# Editing a minibinder against inducible lysine decarboxylase

The surface covered by this binder, on bacterial inducible lysine decarboxylase, centers on a helix with exposed aromatic side chains. Acidic and basic residues border it, and proline-containing loops lie alongside. The binder, a helical protein of 90 residues, rested its third and fourth helices on this patch.

Target sequence: MYLSDLTPAMKPSDAYAHIALRKTDRVEIDDLEGRITVGLVTPYPPGIPLLIPGEVFNRKIVDYLKFSREFNAQCPGFETDIHGLVEEVVGTEVRYFADCVRV

Starting binder sequence: SSLKKEIKEVLKLLVKAIKNRPGLSKKEKKKLIKKLKHLFKRLKKAVEDGDDEDEIMEIYLEILEIAKFSGNVKALRALHNLMFAIIFNN

A model of the two together, with the target as the first chain:
């Protein structure tokens, strides 16, 4: 049941079209619930996609991302790498963003 | 269940990592291991009883506060994988 609770909001090809038209927002993980990803979101480990383009950041996904941020902050040198997120260093903090379909 | 087995395996990895941690006194190691074992007992019971995810993750965060002192890649990776399993498989 890993991804069985996810409901695609749009086709992946439609989500990719939003990138080409520059109709995307860069959204911090705290605000992601209900947004539609334009790209793959894949944590390493394990290297299995949580989301594919067109799928929605549900609460479980957002909780996982928030917890992974806390894990990375508490365990420097042992960070989980989440491909598909953009990192921004602000002072001593690392902020994480995902690219979403613009509403 | 598979999640209960993973909980036991992660505890074993963390205890071993803390026992082998340079730079901590034997007293500090004993205190951390005692607290860690108590927290893992609480975690296993919460999973067995089907407690809500928020309560289970609260216990997990207490475990993380101790586990960060292990300094061991294998143990910390196993701990993060356990969090994944709790969120998505519980």
């Amino acid at each position: 049941m890993y991804l069985s609770d996810l409901t695609p909001a749009m086709k992946p090809s439609d989500a990719y079209a939003h990138i080409a038209l520059r109709k995307t927002d860069r959204v911090e993980i705290d605000d992601l619930e209900g947004r539609i990803t334009v790209g793959l979101v894949t944590p390493y480990p394990p290297g299995i996609p949580l989301l594919i383009p067109g799928e929605v950041f549900n609460r479980k996904i957002v909780d996982y991302l928030k917890f992974s941020r806390e894990f990375n902050a508490q365990c420097p040198g042992f960070e989980t790498d989440i491909h598909g997120l953009v990192e921004e260093v602000v002072g001593t903090e690392v902020r994480y963003f995902a690219d979403c379909v613009r509403v | 269940s598979s999640l209960k087995k993973e909980i036991k395996e992660v505890l074993k990895l963390l205890v071993k990592a803390i026992k082998n941690r340079p730079g901590l006194s034997k007293k500090e190691k004993k205190k951390l291991i005692k607290k860690l074992k108590h927290l893992f007992k609480r975690l296993k019971k919460a999973v067995e009883d089907g407690d809500d995810e928020d309560e289970i993750m609260e216990i997990y965060l207490e475990i993380l506060e101790i586990a960060k002192f292990s300094g061991n890649v294998k143990a910390l990776r196993a701990l993060h994988n356990l969090m994944f399993a709790i969120i998505f498989n519980n």

At the start, the binder's third helix laid M57, Y60, L61 and L64 against target F67. Its fourth helix ran from V73, on target F78, to F84, I87 and F88, around target Y64.

All structures and outcomes here were computed, not measured: each effect came from comparing how predicted interfaces scored. Every variant was built on the best design so far and judged against it, and edits always refer to binder residues.

## 1. G71R

With G71R, in the loop between the binder's third and fourth helices, computed binding went up. Glycine, lacking a side chain, had only grazed target F78, whereas arginine packed against it. Arginine's long stem and flat, charged tip suit an aromatic ring, which may explain the gain. The edit was carried forward.

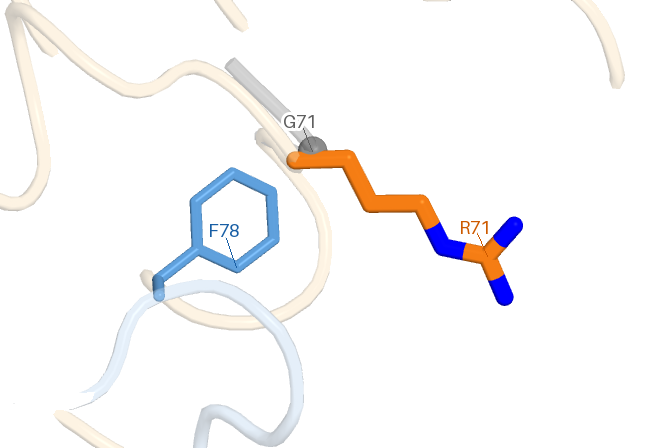
G71R beside target F78, with the old residue in gray, the new side chain in orange and the target in blue. The close-ups each come from a single predicted structure, whose polar contacts are dashed; the text follows the consensus of the predictions, so the two can differ.

## 2. M57N, K68R and R77S

Together, M57N, K68R and R77S were far inferior by the score and were discarded. In the third helix, the short, polar N57 gave up methionine's packing on target K66 and F67, while R68 touched target Q74 without lysine's hydrogen bond. In the fourth, S77 lost arginine's hydrogen bonding to the backbone of target F78 and E79. Any of these losses could have contributed.

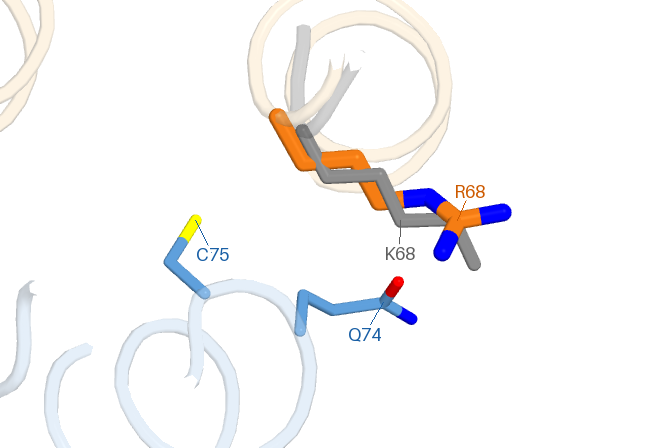
K68R with target Q74 and C75.

## 3. R77Q

R77Q alone was expected to reduce affinity. Arginine had packed on target P45 and reached the backbone of target F78 and E79; glutamine made no lasting contact. Although glutamine can also donate hydrogen bonds, it probably lacked the reach needed here. R77 stayed.

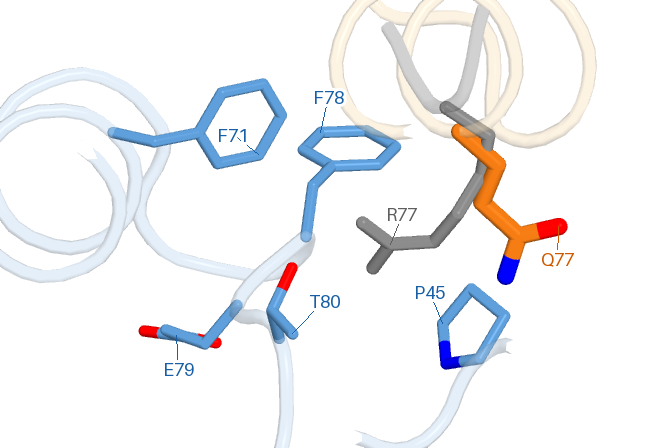
R77Q near target P45, F78 and E79.

## 4. P22K

Computed binding was essentially unchanged by P22K. Neither proline nor lysine in this binder loop made steady contact with the target, so the new charge had no evident partner. The edit was not kept.

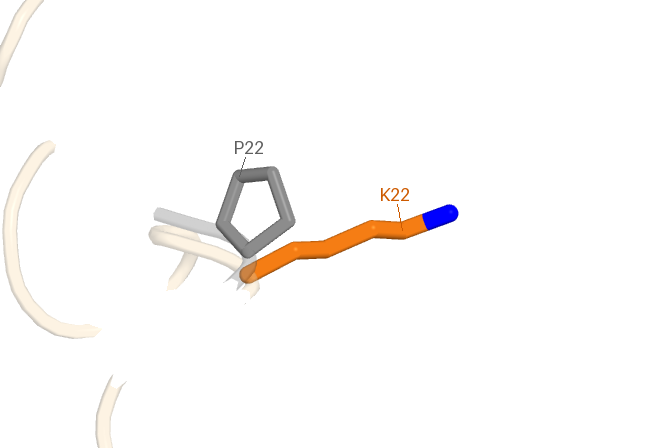
P22K, with no target residue close enough to be drawn.

## 5. K19R, Y60L and M83V

The variant carrying K19R, Y60L and M83V was superior by the score. In the fourth helix, V83 packed on target F67, where methionine had held no steady contact in the preceding model. Position 60 remained marginal, and position 19, in the first helix, stayed off the interface.

Binder L64 and H80 also gained packing on target F67, though I87 lost it. A snugger hydrophobic fit around that ring is plausible, but no single edit can be credited. All three were carried forward.

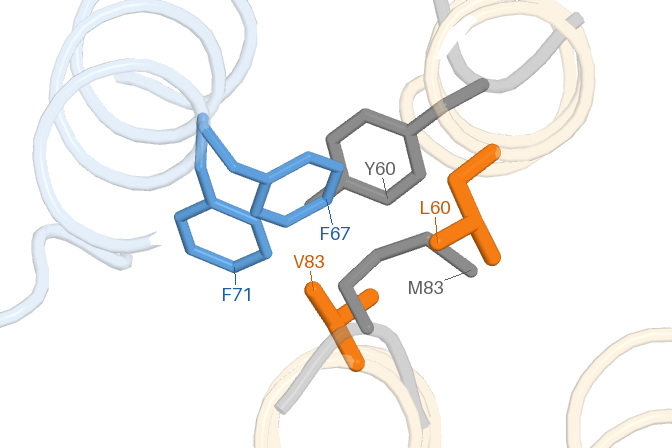
M83V and Y60L with target F67 and F71.

## 6. E65Y, H80N and F84I

Combining E65Y, H80N and F84I left the score about level. In the third helix, Y65 replaced a like-charge encounter with target E70 by a hydrogen bond and packing. In the fourth, N80 kept only target F71 from histidine's broad set of partners, and I84 traded target L50 for Y2 while still touching target Y64. Gains and losses may have canceled. None of the edits was retained.

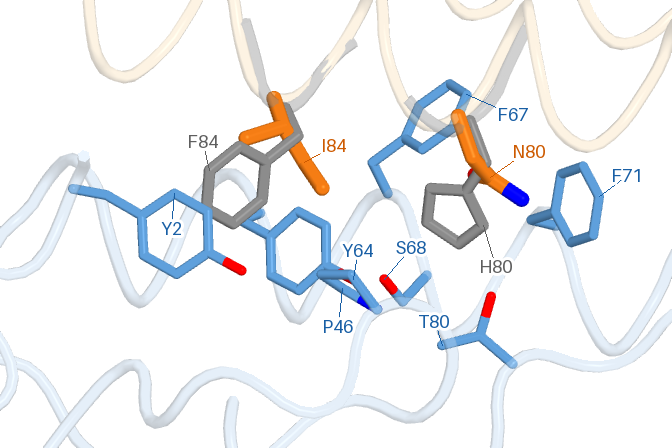
H80N and F84I among target Y2, Y64, F67, S68, F71 and T80.

## 7. L61M, L76Y and I87Y

Computed binding went down with L61M, L76Y and I87Y, so the set was dropped. M61 and Y76 kept the partners of the leucines they replaced, but Y87, near the end of the fourth helix, lost target K60. Elsewhere, binder R71 let go of target P76 and F78, and binder E65 lost its hydrogen bond to target Q74. The bulkier side chains may have displaced these neighboring contacts.

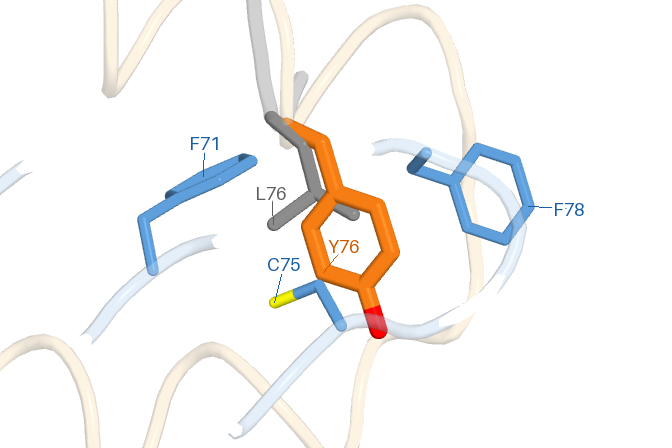
L76Y with target F71, C75 and F78.

## 8. H80L

H80L, midway along the fourth helix, was expected to enhance affinity. Histidine had hydrogen-bonded to target S68 and T80. Leucine gave up those bonds, kept packing on target F67 and F71, and reached target P45. Nearby, binder N81, V83 and F84 gained packing on target P45, Y64 and P46, respectively.

A flexible hydrocarbon chain probably let the helix settle more closely on this largely nonpolar surface. Hydrogen bonds need not be a net benefit, since polar groups must shed water to form them. This variant became the best design so far.

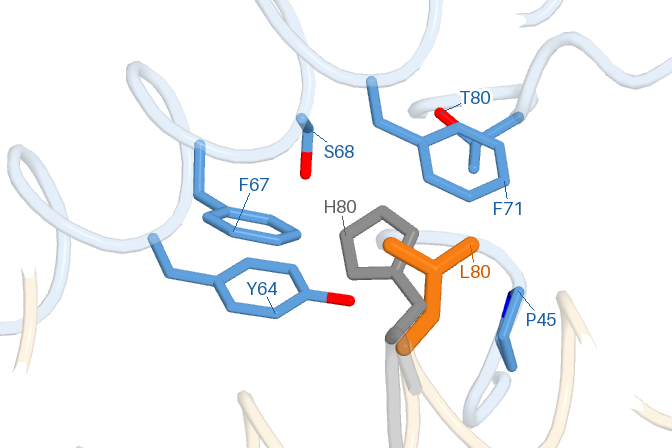
H80L surrounded by target P45, Y64, F67, S68, F71 and T80.

## 9. E53Y

E53Y made no appreciable difference to computed binding. Glutamate, early in the third helix, had sat near the similarly charged target D63. Tyrosine hydrogen-bonded to that residue and packed on it and on target R59, while binder I87 lost touch with target D63. The apparently better chemistry brought no net gain, and E53 remained.

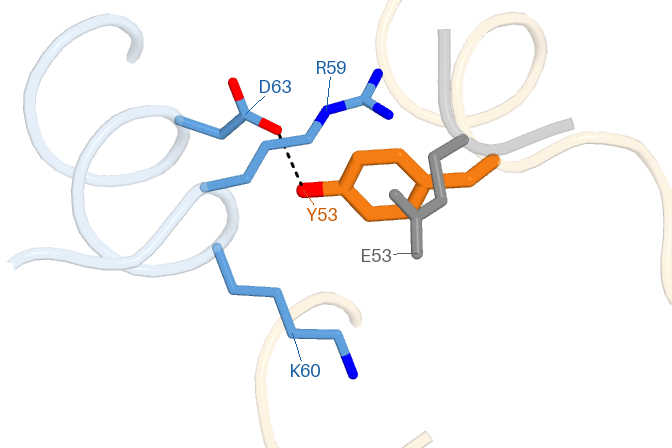
E53Y with target R59, K60 and D63.

## 10. L61I

The L61I variant scored about the same and was not adopted. Isoleucine packed on target F67 and E70 just as leucine had, suggesting that this third-helix site accepted either shape. Binder E65 lost both its unfavorable proximity to target E70 and its hydrogen bond to target Q74, changes that may have offset each other.

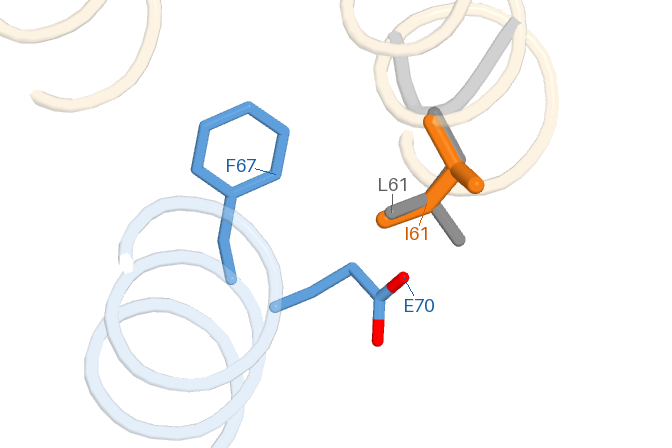
L61I against target F67 and E70.

## 11. R71G, L76F and L80H

R71G, L76F and L80H together were inferior by the score. Glycine surrendered arginine's packing on target F78 and its hydrogen bond to the backbone of target P76. Histidine regained its bonds to target S68 and T80, but the neighboring packing that had arrived with L80 disappeared. F76 kept leucine's partners. The result was consistent with undoing two earlier gains, and the variant was set aside.

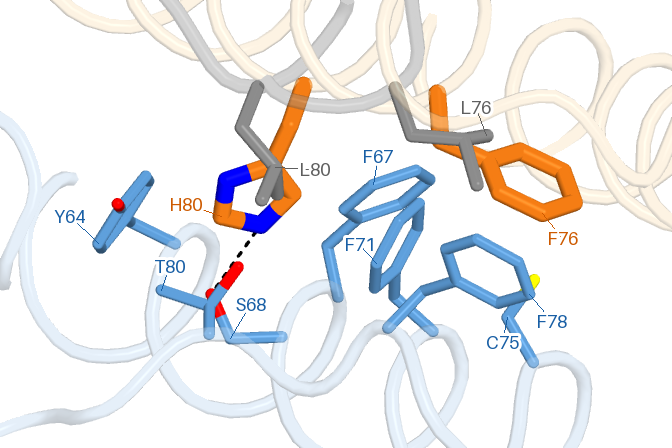
L80H and L76F with target F67, S68, F71, C75, F78 and T80.

## 12. L76F

On its own, L76F left computed binding steady. Phenylalanine, early in the fourth helix, touched target F71, C75 and F78, as leucine had. This hydrophobic site apparently tolerated a ring without rewarding it, which pointed to the two reversions as the likely cause of the previous decline. L76 was retained.

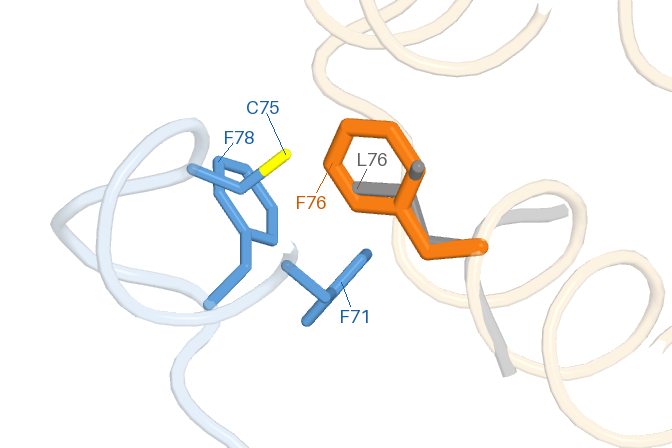
L76F beside target F71, C75 and F78.

## 13. N72D

No real change in affinity was expected from N72D. Both asparagine and aspartate merely brushed target F78 from the binder's loop, so the added charge had little to act on. Binder R77 gained packing on target P45, without evident benefit. The edit was not carried forward.

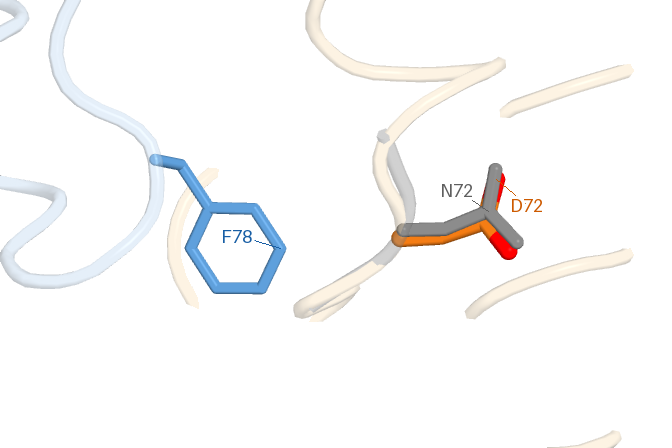
N72D near target F78.

## 14. E65K, K68L and R71V

With E65K, K68L and R71V, computed binding fell sharply. Lysine at position 65 might have attracted target E70, but it made no stable contact and lost glutamate's bond to target Q74. L68 packed on target Q74 and C75, and V71 on target F78, yet neither side chain could form a hydrogen bond. Stripping the polar links to target Q74 and the P76 backbone all at once probably outweighed that packing. The set was rejected.

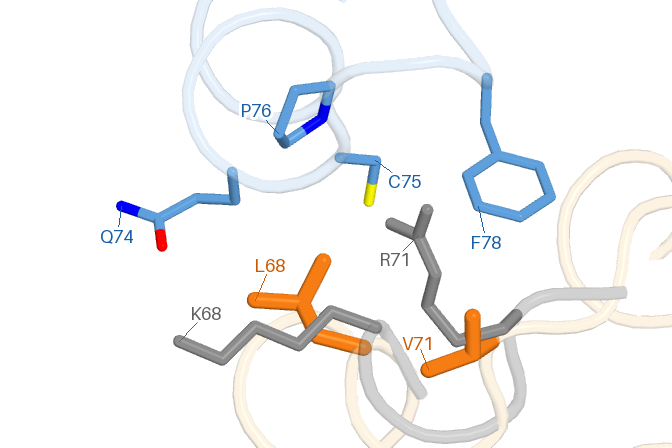
K68L and R71V with target Q74, C75, P76 and F78.

## 15. L60D

By the score, L60D was on a par with the best design so far. Leucine had only skimmed target F67 from the third helix, and aspartate packed against it. Burying a charge beside a ring is usually costly, so the tolerance suggests a peripheral position still open to water. L60 stayed.

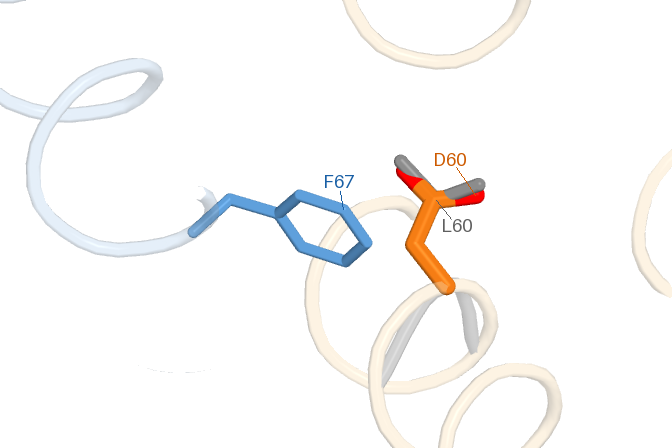
L60D next to target F67.

## 16. E65N, N72H and R77L

E65N, N72H and R77L were expected to reduce affinity greatly. The complex could not be modeled with confidence, so no new contacts could be read. Beforehand, binder E65 had bonded to target Q74, while N72 and R77 only lightly touched target F78 and P45. Such sparse contacts did not explain the size of the drop, although replacing R77 had hurt before. The edits were discarded.

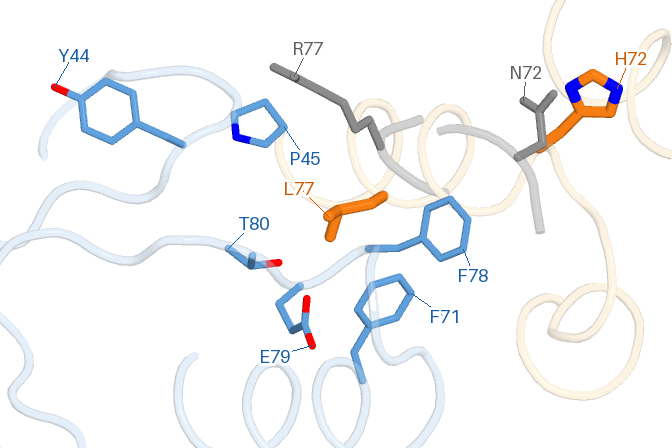
R77L and N72H near target P45, F78 and E79.

## 17. L80K

Computed binding held level with L80K. Lysine kept the packing on target P45 and F71, exchanged target F67 for T80, and hydrogen-bonded to the backbone of target F78 and E79. Its hydrocarbon stem probably stood in for leucine while its charged tip found polar partners. Some neighboring packing was lost, and L80 was kept.

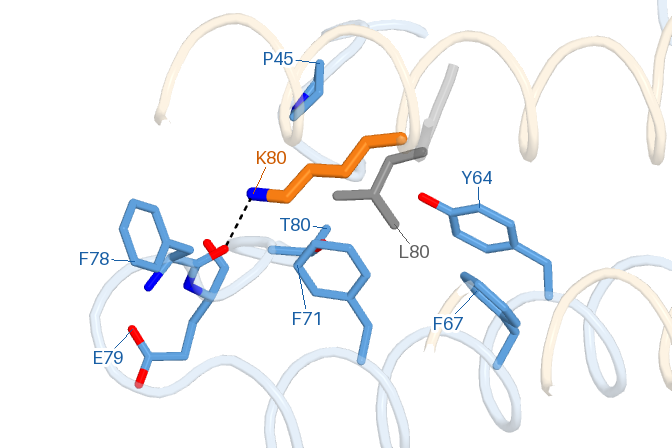
L80K with target P45, F67, F71, F78, E79 and T80.

## 18. L64I, L80I and F84E

The combination of L64I, L80I and F84E was inferior by the score and was not kept. I64 preserved leucine's partners along the target helix, but I80 no longer reached target P45. E84 hydrogen-bonded to target Y64 while forfeiting phenylalanine's packing on target P43, P46 and L50. A charge seems poorly suited to that nonpolar patch, though the edits were not tested separately.

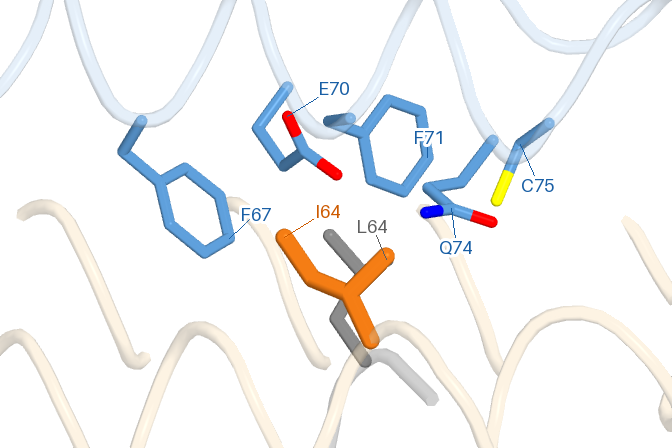
L64I with target F67, E70, F71, Q74 and C75.

## What this target wants from a binder

The best design overall was variant 8, carrying K19R, Y60L, G71R, H80L and M83V. It was far superior to the start by the score, and its interface was predicted with confidence.

Final binder sequence: SSLKKEIKEVLKLLVKAIRNRPGLSKKEKKKLIKKLKHLFKRLKKAVEDGDDEDEIMEILLEILEIAKFSRNVKALRALLNLVFAIIFNN

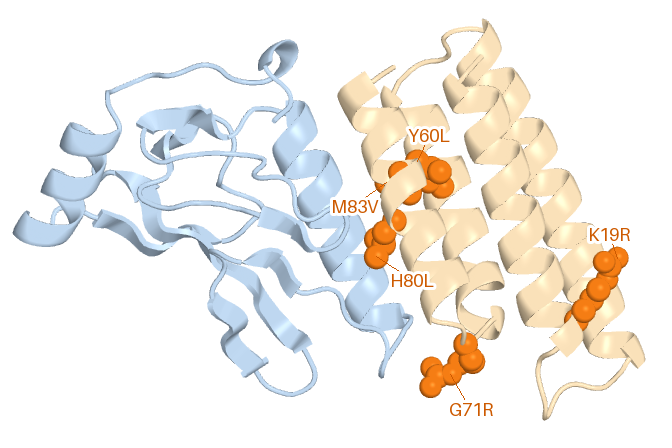
The final complex, with the target in pale blue, the binder in pale orange and side chains that differ from the start as orange spheres.

The predictions favored a continuous hydrophobic face. Binder M57, L61, L64, L76, L80 and V83 covered target F67 and F71, while binder F84, I87 and F88 gathered around target Y64. At position 80, leucine and lysine, both able to reach target P45, were preferable to histidine. Positions 61 and 76 tolerated conservative hydrophobic swaps.

At the rim, the predictions favored long side chains that donate hydrogen bonds: binder R71 by target P76 and F78, K68 by target Q74, and R77, even though it made little contact in the final model. Binder D54 supplied a salt bridge to target R59, whereas single edits at positions 22, 53, 60 and 72 changed little.

The predictions argued against replacing R77 or removing several polar rim contacts together. Less certainly, because those edits came in groups, they also disfavored a small polar residue at binder position 57, a charge at 84, and tyrosines at both 76 and 87.